# How a nanobody's CDR3 meets a DUF930 protein

The starting design is a nanobody modelled against a DUF930 domain-containing protein from Escherichia. Every structure and binding effect here comes from computation, not measurement, and may be mistaken.

Target sequence: MRNGVFRISKYLVVITAISCMYTGFAFATNVTLNSVQVKHLNSVINREVKGKNDRNFVNNNWTEAQRVAEFICRPLAIKELQKQYPDVDKVIFDQGKHNMQRLLSPALLTGNGQYRRGISWTPFHFECQLSVKTGEATGFRLTRNRALTMAPGPVILSEGANQ

Starting nanobody: ELQLVESGGGLVQAGGSLTVSCAASGRTSRIRAMGWSRQAPGKERELVAGITRGGRLYYADSVKGRFTISRDNAKNTLYLQMNSLKPEDTAMYYCAAIFGLSLYDGGDISLLYWGQGTQVTVSG

Co-folded model of the target and the binder:
Amino acid sequence: MRNGVFRISKYLVVITAISCMYTGFAFATNVTLNSVQVKHLNSVINREVKGKNDRNFVNNNWTEAQRVAEFICRPLAIKELQKQYPDVDKVIFDQGKHNMQRLLSPALLTGNGQYRRGISWTPFHFECQLSVKTGEATGFRLTRNRALTMAPGPVILSEGANQ
Amino acid sequence: ELQLVESGGGLVQAGGSLTVSCAASGRTSRIRAMGWSRQAPGKERELVAGITRGGRLYYADSVKGRFTISRDNAKNTLYLQMNSLKPEDTAMYYCAAIFGLSLYDGGDISLLYWGQGTQVTVSG
């Protein structure tokens, strides 16, 4: 009798904990940066993006995750990729409804992209680690993902972005 | 924000023709290149055709001589004319665009934008 009740209570606790984790995961879609991170991001955008119109476009049309990926994560992405493949010369992050970057926490951003070696493009999934204290990127890791292998391939830019 | 909306997909018999369109809206003056990719069930997405801002063209070997990519800059619309269609051409066709953002040091950021796709089904 007591063992049966105890076993039922154990399983109910596990089920409740799983449900709470699932519910908490749903709330992760509202993740935002803290004020230190936002100030740093904005300073980088203001320093690096030329015209006022382009800065307004970025600030008004890009998500916070997209801005972090492009201005905070991408410089580290190129550096980390060149450690394995010194001939990497281009990194492009995928955009659009099904390819958006996501902040999983103030310290972790994920997304999809492609890197170029010569004329070859390779898709990747990435995780970018962020400092909540400085707003800098502190790590960049790429992985092969079977779903990303089926993601949109690169548009061929025979003349590159610099043309 | 840049948006890409595909249209013109449908059902067509083998040997037939179909044109798909992609309307671009938003900051279209920053588009550096556009293209079409397709994905059939259970297969990887493949680049089918592309066109750069300067007019340079690309076609996959599987579609050369049958497909023609073109762009109407006044309408910001990309077209793919598909002739001599085969059942193997059945796929979701995605519009893609490379968008550029200029940086102070003379470099740029390149972004890859995707539409939601339009279905092309070739029967027979």

Numbering runs sequentially along each chain, not by an antibody scheme. The nanobody's CDR3 loop supplies most of the interface. Its Phe99, Leu101 and Ile109 rest against target helices, while Leu112 pairs backbone to backbone with the target strand carrying Phe93 and Gln95. From CDR1, Arg27 and Arg30 form salt bridges with target Asp54.

## CDR3 along the helices

The first design, p.Ser102Arg, ranks level with the start, which remains the current lead. Serine only grazes target Glu48, Val49, Lys50 and Asp54. The variant's pose is too uncertain to say what arginine does there.

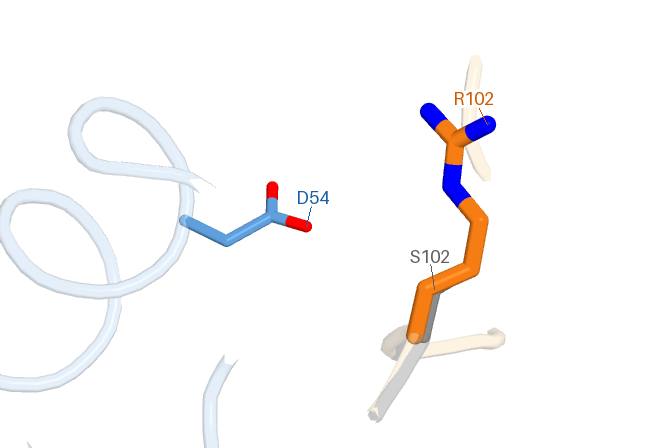
Mutation p.Ser102Arg near target Asp54, with the old side chain in gray, the new one in orange and the target in blue. The close-ups each come from a single predicted structure, whose polar contacts are dashed; only those that persist from model to model count as bonds in the text.

With p.Ile109Leu, the design ranks higher and becomes the current lead. Leucine lies against the same target residues as isoleucine: Glu70, Phe71 and Arg74. Moving the side chain's branch away from the backbone may improve the fit, though no new contact accounts for the gain.

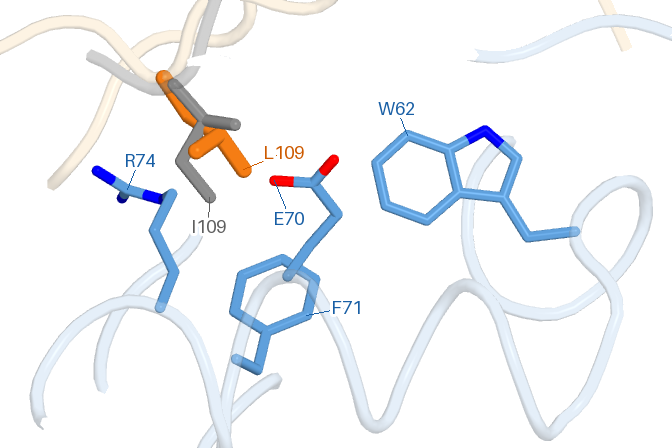
Mutation p.Ile109Leu among target Trp62, Glu70, Phe71 and Arg74.

Mutation p.Tyr104Asp leaves the ranking about unchanged and is not kept. Tyrosine spreads over target residues Arg47 through Lys50. Aspartate keeps the backbone hydrogen bond with Glu48 and forms a salt bridge with Lys50, which may offset the loss of the ring.

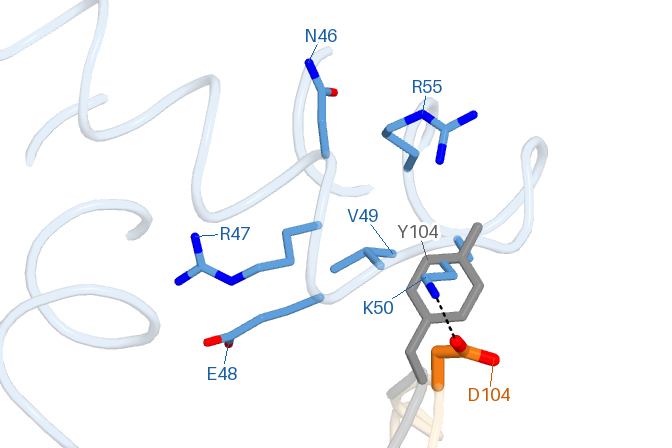
Mutation p.Tyr104Asp beside target Arg47, Glu48, Val49 and Lys50.

The p.Phe99Leu design underperforms the current lead in silico. Phenylalanine leans on target Phe57, whereas leucine finds no lasting partner. The pose shifts, and binder Leu112 loses its backbone bond with target Phe93, suggesting that the ring helps position the whole loop.

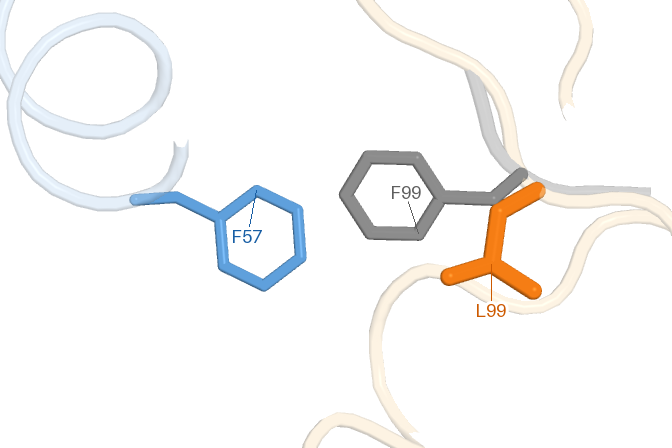
Mutation p.Phe99Leu next to target Phe57.

## CDR3 at the target strand

Carrying p.Leu111Thr, the next design ranks far higher and takes over as the current lead. Leucine touches target Trp62, Glu70 and Gln95, but its side chain cannot form hydrogen bonds. Threonine stays against Trp62 and Gln95 while hydrogen bonding to Glu70, Gln95 and the backbone of Phe93. A small hydroxyl-bearing residue probably satisfies polar groups that leucine merely covers.

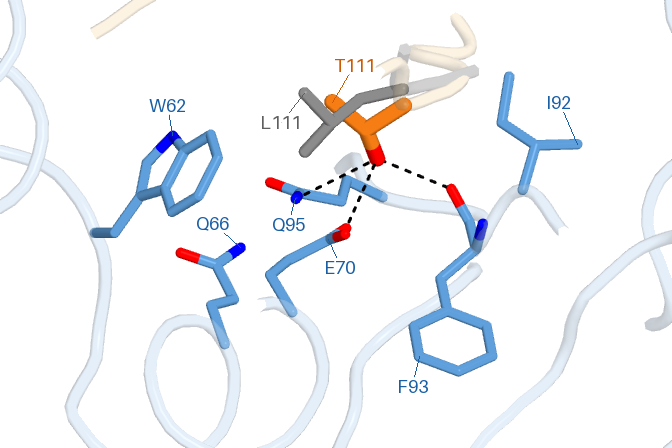
Mutation p.Leu111Thr with target Trp62, Glu70, Phe93 and Gln95.

At the beginning of CDR3, p.Ile98Glu outperforms the current lead in silico and is carried forward with Leu109 and Thr111. Isoleucine makes hydrophobic contact with target Ile92 and Leu157. Glutamate still touches Ile92, and adds a salt bridge with target Lys90 and a hydrogen bond to target Ser158. Its carbon stem and charged tip seem to suit this mixed surface. Binder Ser110 also gains a hydrogen bond to Lys90.

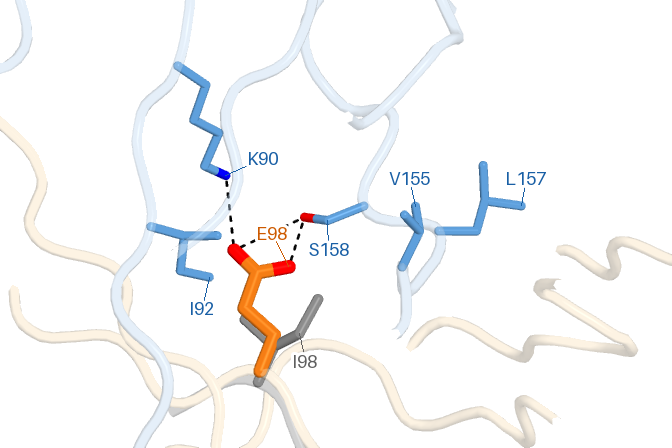
Mutation p.Ile98Glu among target Lys90, Ile92, Leu157 and Ser158.

## The CDR1 edge

The p.Arg30Asn design ranks alongside the current lead, so arginine stays. Its salt bridge with target Asp54 becomes a hydrogen bond in the variant. The charge may be dispensable because binder Arg27 also pairs with Asp54.

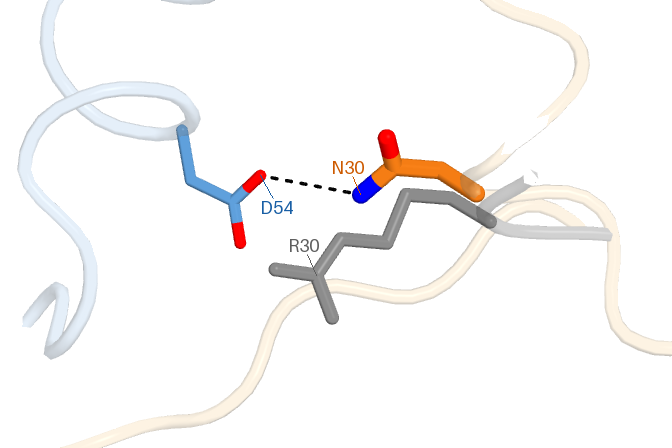
Mutation p.Arg30Asn facing target Asp54.

## The middle and end of CDR3

Mutation p.Tyr113Pro ranks far lower. In the current lead, tyrosine hydrogen bonds to target Trp62 and rests on target Gln95. The variant yields no reliable pose, so any explanation is tentative, but proline lacks the aromatic ring and hydroxyl and also constrains the backbone.

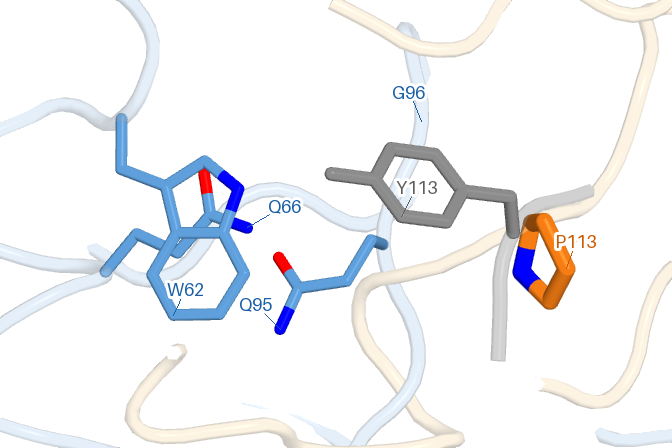
The p.Tyr113Pro variant laid onto the earlier design's pose, near target Trp62, Gln66, Gln95 and Gly96.

With p.Leu109Tyr, the design underperforms in silico. Leucine sits against target Glu70 and Phe71. Tyrosine reaches target Trp62 and Arg74 and hydrogen bonds to Glu70, but leaves Phe71. The larger ring apparently fits less well despite its added contacts.

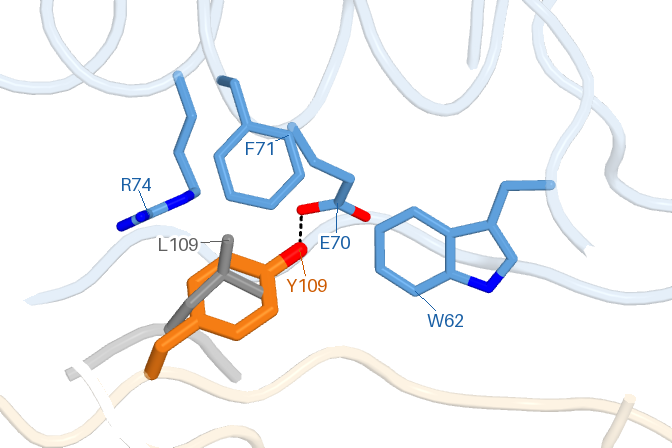
Mutation p.Leu109Tyr with target Trp62, Glu70, Phe71 and Arg74.

A much lower ranking follows p.Tyr113Arg. Arginine lies along target Gln95 and Gly96 without reproducing tyrosine's hydrogen bond to target Trp62. A long polar side chain seems to be no substitute for a well-placed hydroxyl.

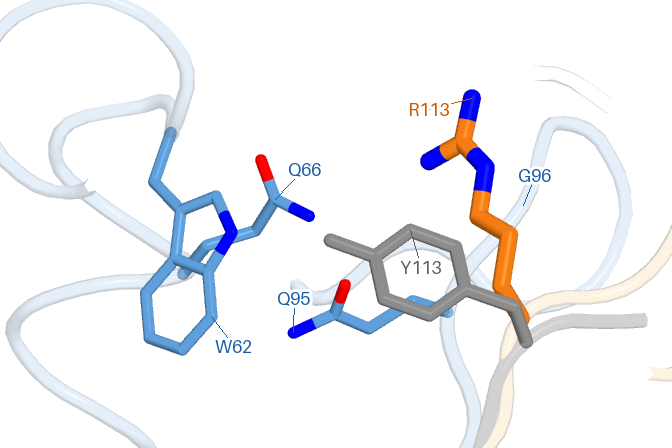
Mutation p.Tyr113Arg beside target Trp62, Gln95 and Gly96.

The p.Ser102Asp design roughly ties with the current lead and is set aside. Aspartate preserves the backbone hydrogen bond that serine now makes with target Lys50, and also leans on that residue. Since neither charge changes the ranking much, this side chain probably matters little.

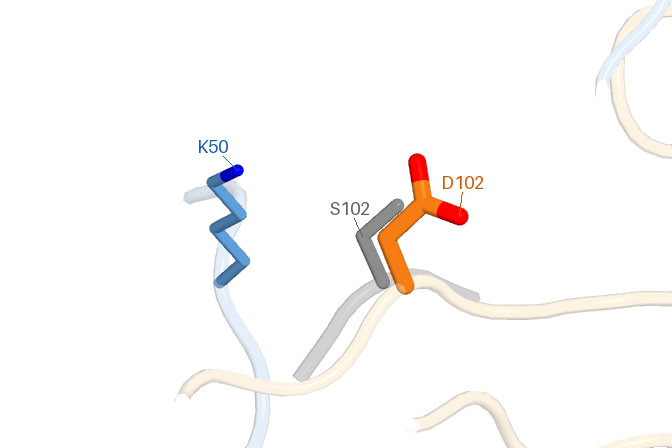
Mutation p.Ser102Asp next to target Lys50.

Mutation p.Tyr113Phe underperforms in silico by a wide margin. The ring still rests on target Gln95, but the hydrogen bond to target Trp62 disappears, as does binder Thr111's contact with that tryptophan. Because only the hydroxyl is removed, this is the clearest sign of its importance, and its loss may also contribute to the proline and arginine results.

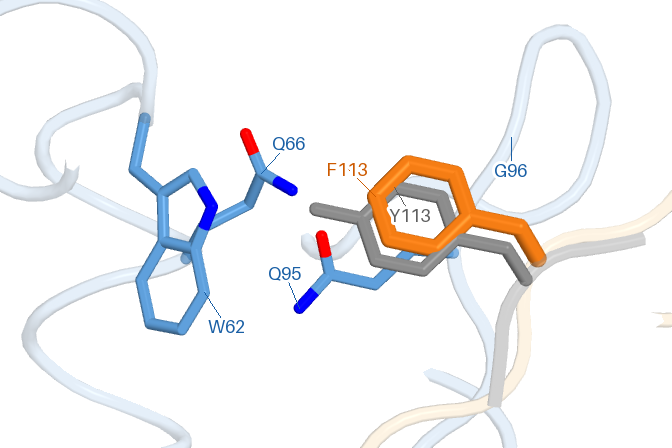
Mutation p.Tyr113Phe near target Trp62, Gln66 and Gln95.

One position earlier, p.Leu112Trp ranks lower than the current lead. Tryptophan retains leucine's contact with target Ile92 and its backbone bonds with Phe93 and Gln95, and extends to target Pro154. However, binder Ser110 lets go of target Lys90, and binder Thr111 of target Trp62. The extra bulk may unsettle these neighbors.

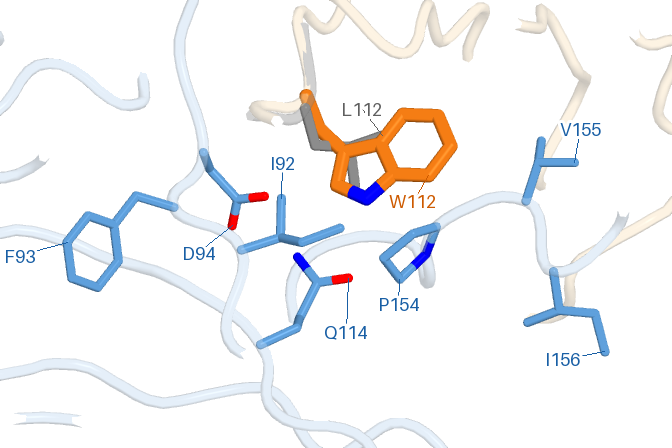
Mutation p.Leu112Trp among target Ile92, Phe93 and Pro154.

The design with p.Leu109Asp ranks far lower. Aspartate trades leucine's packing against target Glu70 and Phe71 for a salt bridge with Arg74, while binder Thr111 loses its hydrogen bonds to target Phe93 and Gln95. Losing hydrophobic contact and placing a negative charge near Glu70 probably cost more than the salt bridge returns.

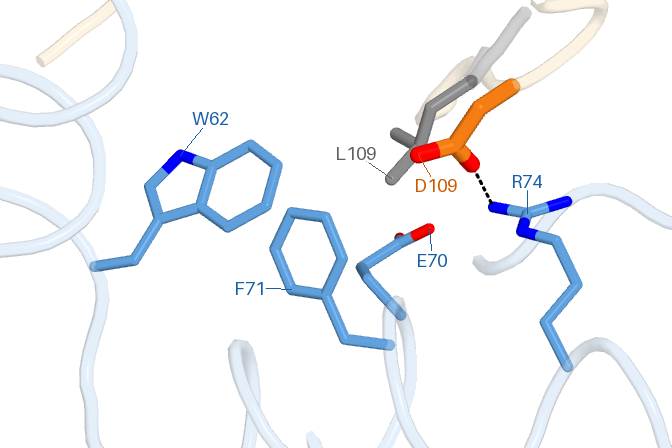
Mutation p.Leu109Asp facing target Glu70, Phe71 and Arg74.

At the same position, p.Leu109Thr underperforms in silico. Threonine touches target Glu70 and Phe71 just as leucine does, so these contacts do not explain the drop. A shorter, more polar side chain may cover the patch less well.

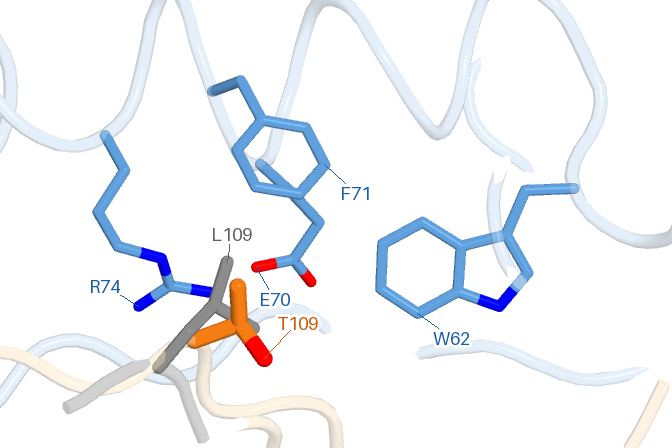
Mutation p.Leu109Thr beside target Glu70, Phe71 and Arg74.

Introducing p.Leu112Tyr gives a lower-ranked design. Tyrosine keeps leucine's contact with target Ile92 and adds Pro154 and Val155, but loses the backbone bond with target Phe93. Binder Thr111 also loses its hydrogen bond to target Gln95. As with tryptophan, a large ring appears to gain outlying contacts at the expense of central ones.

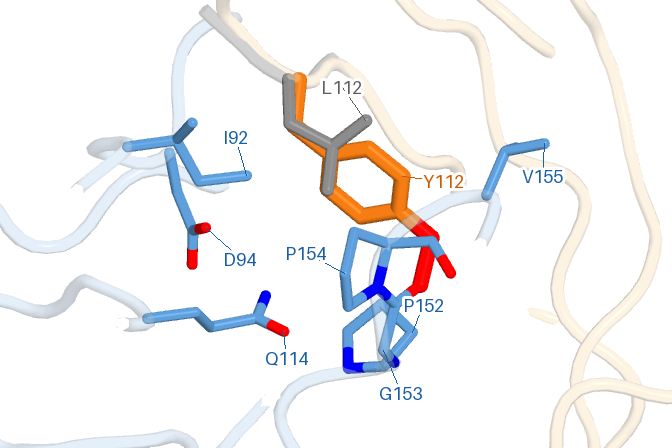
Mutation p.Leu112Tyr with target Ile92, Pro154 and Val155.

The p.Ser110Tyr design ranks far below the current lead. Both side chains touch target Ile92, but tyrosine gives up serine's hydrogen bond to target Lys90, and binder Glu98 loses its salbridge-forming contact with that lysine. The ring probably crowds a polar cluster that accommodates serine.

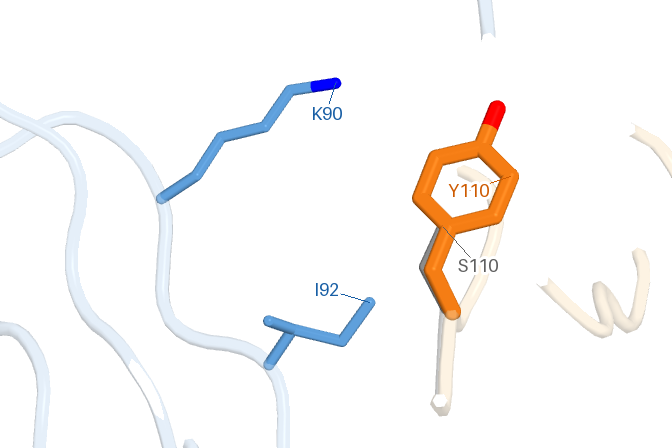
Mutation p.Ser110Tyr near target Lys90 and Ile92.

## The whole interface

The best design combines p.Ile98Glu, p.Ile109Leu and p.Leu111Thr. It ranks far higher than the start, and its interface is predicted with confidence.

Final nanobody: ELQLVESGGGLVQAGGSLTVSCAASGRTSRIRAMGWSRQAPGKERELVAGITRGGRLYYADSVKGRFTISRDNAKNTLYLQMNSLKPEDTAMYYCAAEFGLSLYDGGDLSTLYWGQGTQVTVSG

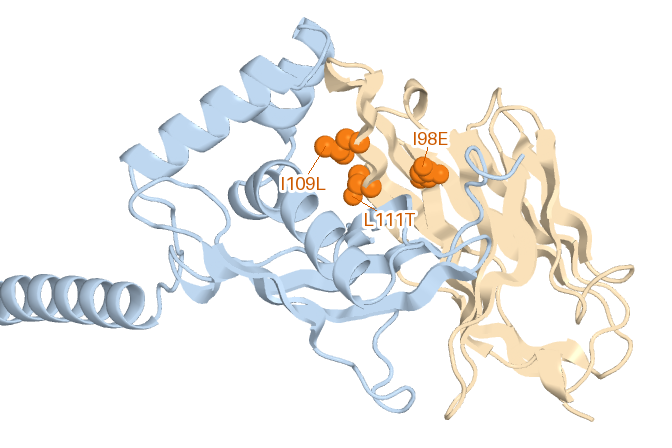
The final complex, with the target in pale blue, the binder in pale orange and the side chains that differ from the start as orange spheres.

The predictions favor a CDR3 that pairs with the target strand and satisfies the polar groups around it. On the binder, that means an acidic residue at 98 and a small serine at 110 for target Lys90, threonine at 111 for target Glu70, Phe93 and Gln95, and tyrosine at 113, whose hydroxyl reaches target Trp62.

For packing, they favor an aromatic ring at binder position 99 against target Phe57, leucine at 109 against target Glu70 and Phe71, and leucine at 112 against target Ile92. Binder positions 30, 102 and 104 tolerate the substitutions tried. The predictions disfavor large rings at 109, 110 or 112, short polar or acidic residues at 109, and removal of the ring at 99 or the hydroxyl at 113.